# Designing a minibinder for a DUF4143 domain-containing protein

An aspartate sits on an exposed strand of the target, its negative charge beside a patch of leucines and valines. The target is a DUF4143 domain-containing protein from Actinomycetes, possibly a single domain of it. All structures and binding outcomes described here are computed, not measured.

Target sequence: METDHEIDLIVEGEDRKVVALEVKLSESVGDQDVRHLNWLHNHIGDRLADRVLVTTGDFAYRRPDGVAVVPLALLGP

Starting binder, 90 residues: SEEAEKEMERIFDEFEKEIKNASKEEKKKKLKEFFKKIEEVIKKEKEKSGSYKIYMNVGGKIFPVLPVSSKEQAEPIILKAIRVAILLKQ

This is the structural model for those sequences.
Amino acid sequence: METDHEIDLIVEGEDRKVVALEVKLSESVGDQDVRHLNWLHNHIGDRLADRVLVTTGDFAYRRPDGVAVVPLALLGP
Amino acid sequence: SEEAEKEMERIFDEFEKEIKNASKEEKKKKLKEFFKKIEEVIKKEKEKSGSYKIYMNVGGKIFPVLPVSSKEQAEPIILKAIRVAILLKQ
């Protein structure tokens, strides 16, 4: 299913740097799931302070490509 | 302004409650009302400057959410926006 592979939220901070978040309601993360986040990184470079994928998995971790994977359970109630 | 931030939080909280158990058709209807309310708050806000700017992308459209002046003010709105994104995908 190839729905919702787009960035859901952009947060621009004090130094004009942005954090991009995408939500995927799945436990698994493959390279296609981070394509839009990595595309943005390639286009705006250092302006992108972080790339975050929110999932239904069990563990927070950092992918080798730099994307932070964060379980939705860790975001509070 | 502080009033605008509080109103924005109320708009998000109400929307979360409205769509938590809503059908996809009801979510679409409520989504239009949600962003209309946000737009009205932004129009009334005289100062558009802020240190943090939040944008939501829903259905390929980018919607600005109230800029705020501090991290502490931004975090509640960011978390609510993430919850809304989750509920819209269910």

The binder's first strand pairs with the target strand through backbone hydrogen bonds, joining binder K53, Y55 and N57 to target E12, I10 and D8, respectively. Its third helix covers the hydrophobic patch and supplies K89, which forms a salt bridge with target D8. Each variant carries substitutions in the binder and is built from, and compared with, the best design so far.

Variant 1. K53S and N57I alter the strand residues facing target E12 and D8; N57 also hydrogen bonds to the backbone of target I7. If we introduce both, predicted binding holds about steady, and neither is kept. Both positions retain their backbone pairing, and I57 trades the extra hydrogen bond for contact with target I7 and I10. Pairing through the backbone may explain the tolerance.

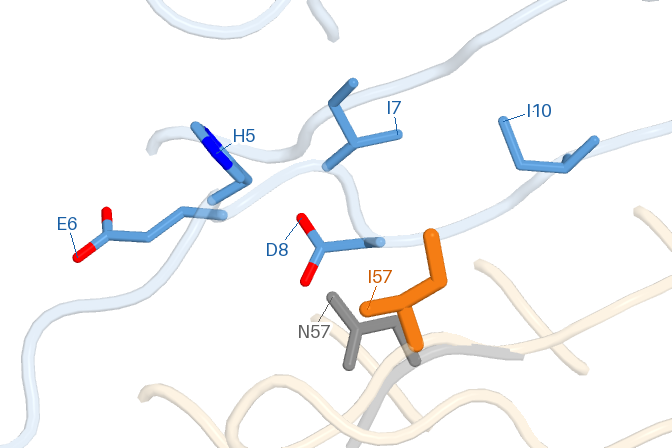
N57I near target I7, D8 and I10, with the old side chain gray, the new one orange and target residues blue. These views use one predicted model apiece and draw its polar contacts as dashes; the text follows the consensus of the predictions, so the two can differ.

Variant 2. G60A changes a loop residue that grazes target E6, and L79E changes a helix residue resting on target L75. After these substitutions, the binder shows a loss in predicted affinity. A60 has no lasting contact, E79 still meets target L75, and binder I82 loses target L21. A charge beside leucine is plausibly unfavorable, though losing a flexible glycine could also matter.

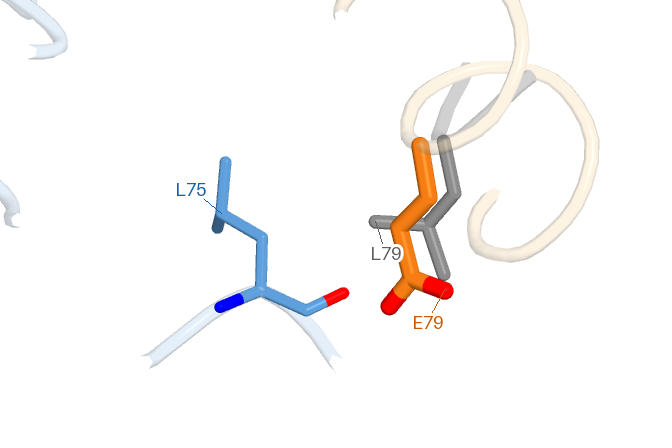
L79E beside target L75.

Variant 3. Y52F removes a hydroxyl from the ring lying against target G13 and E14, while A81I enlarges a residue touching target L9. When both enter the binder, predicted affinity falls sharply. No reliable bound arrangement emerges, so contacts cannot explain the result; crowding at position 81 is one possibility.

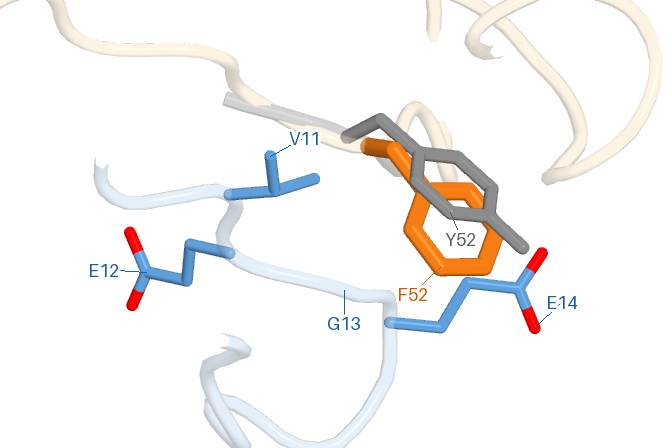
Y52F beside target V11 through E14.

Variant 4. I82Y replaces an isoleucine contacting target L21 and L75, and A85E replaces an alanine against target D8. Predicted affinity after this pair is greatly reduced. The binder cannot be placed with confidence. Glutamate may repel target D8, and tyrosine may be too bulky for the patch.

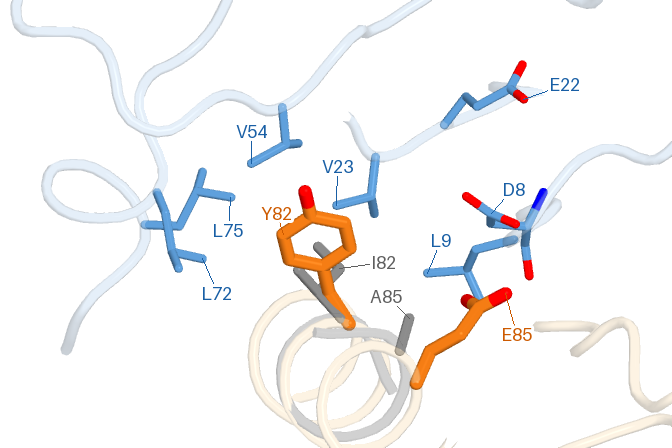
I82Y and A85E among target D8, L9, V23 and L75.

Variant 5. K53R changes the residue opposite target E12, and K89Q replaces the lysine that pairs with target D8 and touches V23. In this variant, the modelled interaction is weakened. R53 keeps the old contacts, whereas Q89 hydrogen bonds to the backbone of target V23 and forms no salt bridge. Binder I82 also loses target L21 and L75. The missing charge pair is a likely contributor.

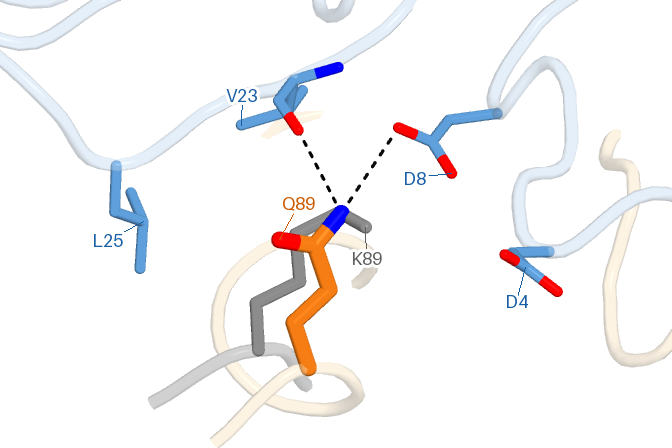
K89Q near target D8, V23 and L25.

Variant 6. Y55L replaces a strand tyrosine that pairs with target I10 and leans against it. Once it is made, the predicted interaction is weaker. Leucine keeps both kinds of contact, although binder Y52 loses target E14. Backbone pairing thus seems insufficient here, and the broad ring may cover target I10 better.

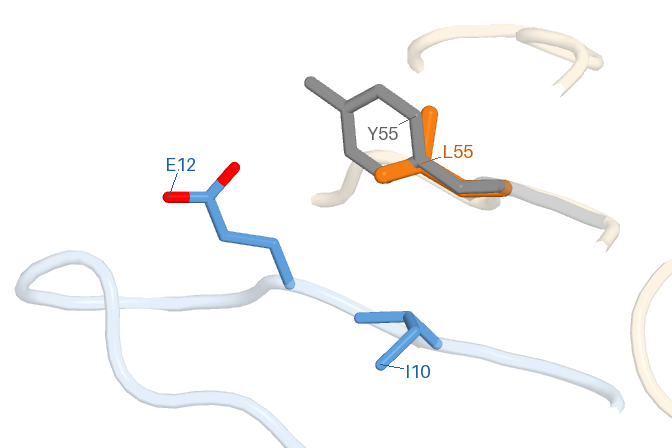
Y55L beside target I10 and E12.

Variant 7. I54F enlarges a residue in light contact with target L9 and I10, and Y55K replaces the ring over target I10. If we introduce both, we see much looser predicted binding. The complex has no dependable geometry to inspect. Losing the tyrosine probably hurts, as in variant 6, and phenylalanine may add crowding.

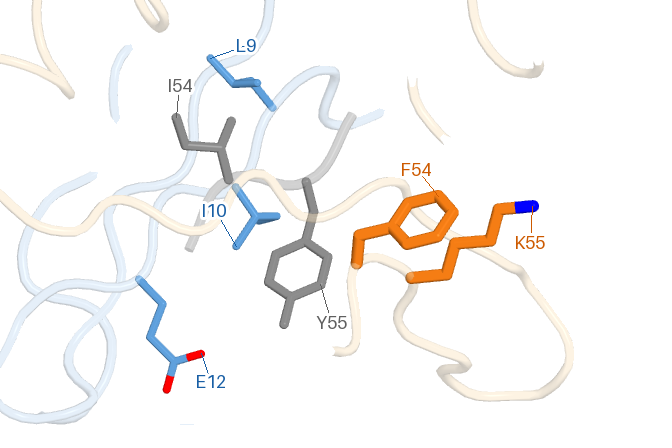
I54F and Y55K, overlaid on the earlier design's pose, near target L9, I10 and E12.

Variant 8. I82E changes the residue against target L21 and L75, while Q90M changes the last residue, which brushes target L25. After these substitutions, the binder shows a large loss in predicted affinity. Its placement is uncertain, but the cost of burying a carboxylate among leucines is a reasonable explanation.

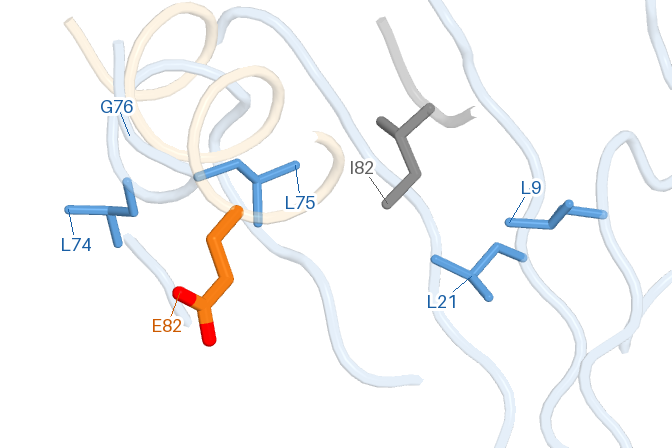
I82E, overlaid on the earlier design's pose, near target L9, L21 and L75.

Variant 9. L79V shortens the side chain resting on target L75. When it enters the binder, predicted affinity roughly holds, and the starting sequence remains the best design so far. Valine still reaches target L75, suggesting that a smaller hydrophobic residue suffices.

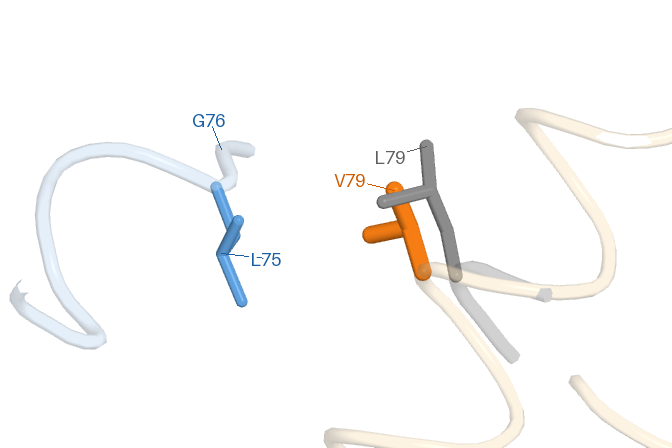
L79V beside target L75 and G76.

Variant 10. E9M changes a first-helix residue with no stable target contact, and A85L enlarges the alanine against target D8. Predicted affinity after this pair is improved, and both are carried forward. L85 touches target V23 as well as D8, while binder M9 makes no lasting contact. Added hydrophobic coverage by leucine is the likelier cause, though neither substitution is tested alone.

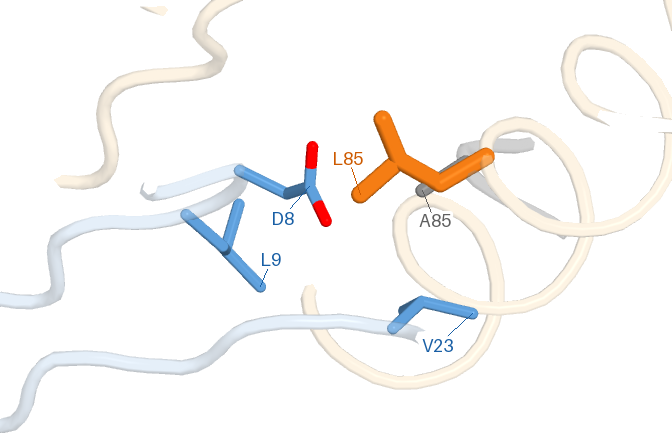
A85L beside target D8, L9 and V23.

Variant 11. N57T alters the residue bonded to target I7 and D8, and K89Y replaces the lysine that bridges to target D8 and lies along V23 and L25. In this variant, the modelled interaction is greatly weakened. T57 keeps its backbone pairing but loses the bond to target I7. Y89 hydrogen bonds to target D8, probably a poor replacement for a charge pair.

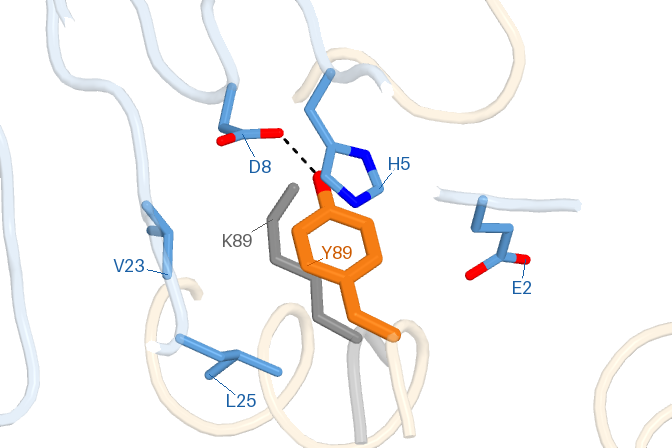
K89Y near target D8, V23 and L25.

Variant 12. S51N changes a loop residue skimming target E12 through E14, and I82W replaces the isoleucine against target L21 and L75. Once both are made, the predicted interaction is severely undermined. N51 remains peripheral, while W82 meets target V23 and V54 in place of the two leucines. The large ring may not fit where isoleucine sits.

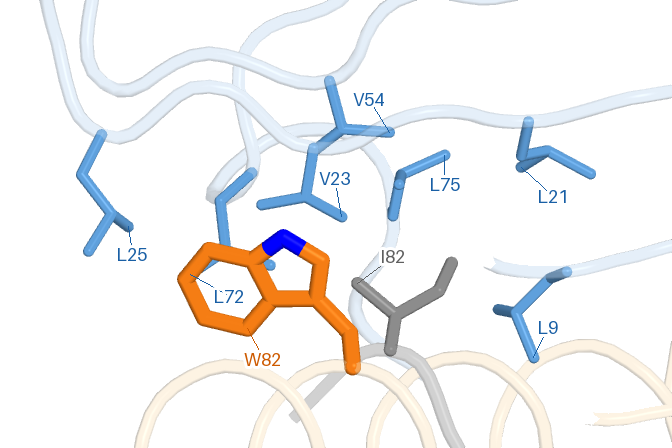
I82W among target L21, V23, V54 and L75.

Variant 13. L79I reshapes a residue now only grazing target L75, and I86A trims one contacting target L25 and L72. If we introduce both, we see tighter predicted binding, and both are kept. Neither new residue makes much contact itself. However, binder I82 gains target V54, and binder R83 and K89 hydrogen bond to the backbones of target G76 and V23, respectively. Removing bulk may let the helix settle more favorably.

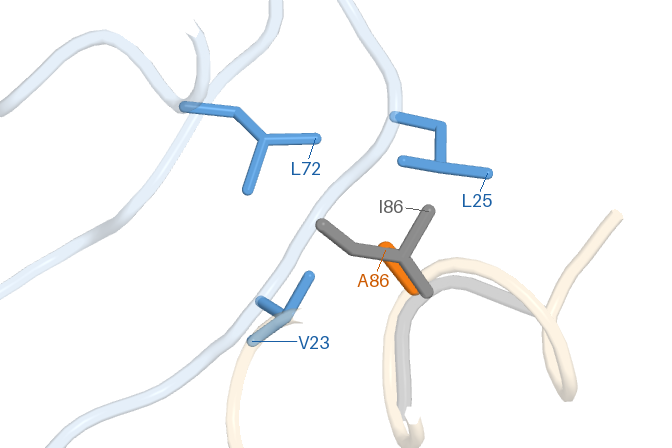
I86A near target V23, L25 and L72.

Variant 14. Y52W enlarges the loop ring lying against target G13 and E14. After this substitution, the binder shows a gain in predicted affinity, and tryptophan is carried forward. W52 keeps both contacts and extends to target V11, while binder I82 gains target L9. Glycine leaves the target backbone exposed, which probably suits a broad, flat ring.

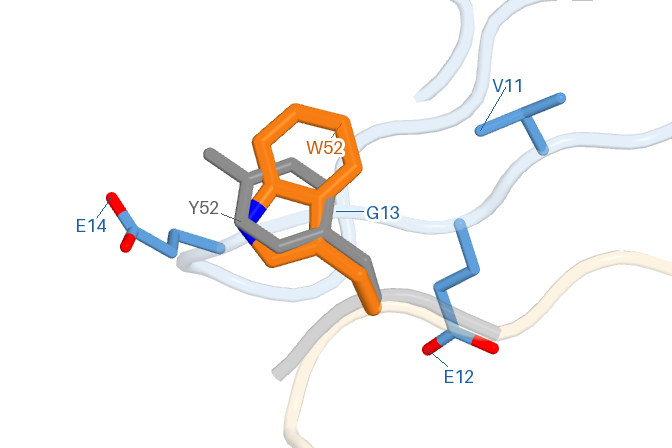
Y52W beside target V11 through E14.

Variant 15. W52F shrinks the ring spanning target V11, G13 and E14, and A81S adds a hydroxyl beside target L9. When both enter the binder, predicted affinity falls. F52 retains only target G13, and S81 still touches target L9. Reduced coverage and a polar group against leucine could each contribute.

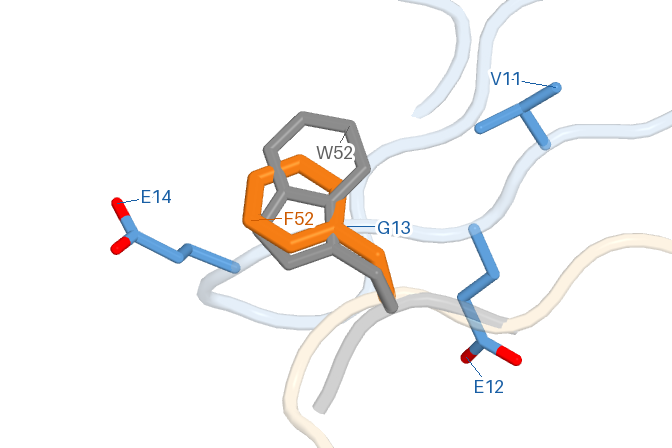
W52F beside target V11 through E14.

Variant 16. W52N and Y55V replace the rings over target V11, G13 and E14 and over target I10, respectively. Predicted affinity after this pair is greatly reduced. Neither new residue holds a stable contact, and even the backbone bond to target I10 disappears. The rings may help keep the strand seated.

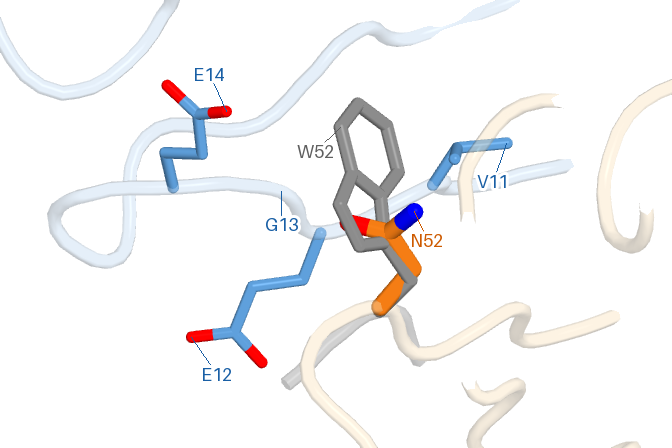
W52N near target V11 through E14.

Variant 17. L85I reshapes the residue against target D8 and V23, and K89E reverses the charge paired with target D8. In this variant, the modelled interaction is weakened. I85 keeps its contacts and adds target L9, but E89 loses the salt bridge and the hydrogen bond to target V23. Repulsion from the nearby target D8 is a likely cause.

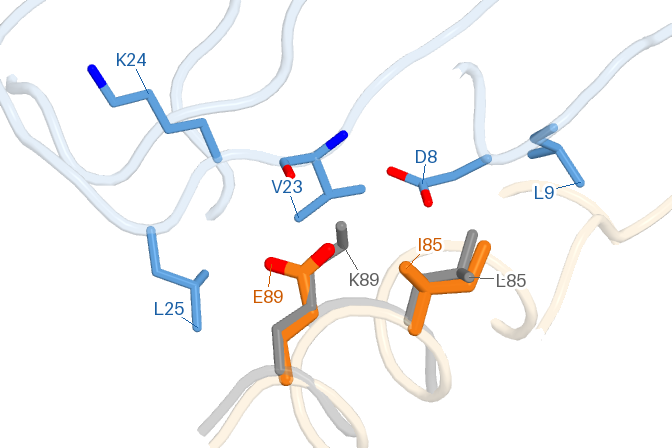
L85I and K89E near target D8, L9, V23 and L25.

The best design overall is variant 14, which carries E9M, Y52W, L79I, A85L and I86A. It is predicted to bind far better than the starting design, and its interface is modelled with confidence.

Final binder: SEEAEKEMMRIFDEFEKEIKNASKEEKKKKLKEFFKKIEEVIKKEKEKSGSWKIYMNVGGKIFPVLPVSSKEQAEPIIIKAIRVLALLKQ

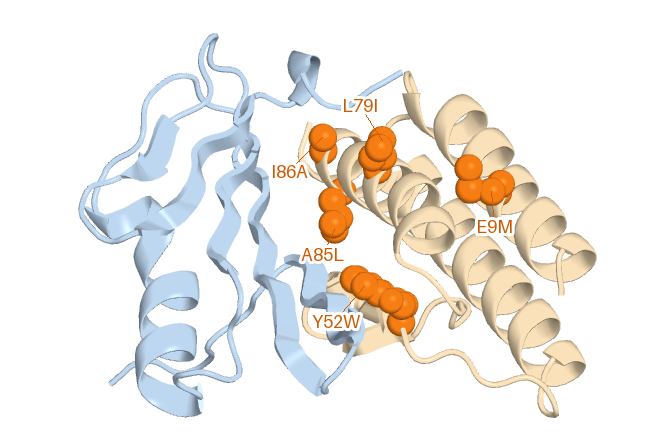
The final complex, with the target pale blue, the binder pale orange and side chains that differ from the start as orange spheres.

For this target, the predictions favor a binder strand whose positions 53, 55 and 57 pair with the backbone of target E12, I10 and D8. Side chains at 53 and 57 allow some variation. Single substitutions support tryptophan over tyrosine at 52, covering target V11, G13 and E14, and tyrosine over leucine at 55.

On the binder helix, where the evidence comes mostly from paired substitutions, the predictions favor alanine at 81, isoleucine at 82 within the hydrophobic patch, leucine at 85 reaching target V23, and lysine at 89 opposite target D8. Position 79 accepts several aliphatic residues, and 86 may do better small. The changes to avoid are acidic residues on this helix face, large rings at 82, loss of the positive charge at 89, and removal of the rings at 52 and 55.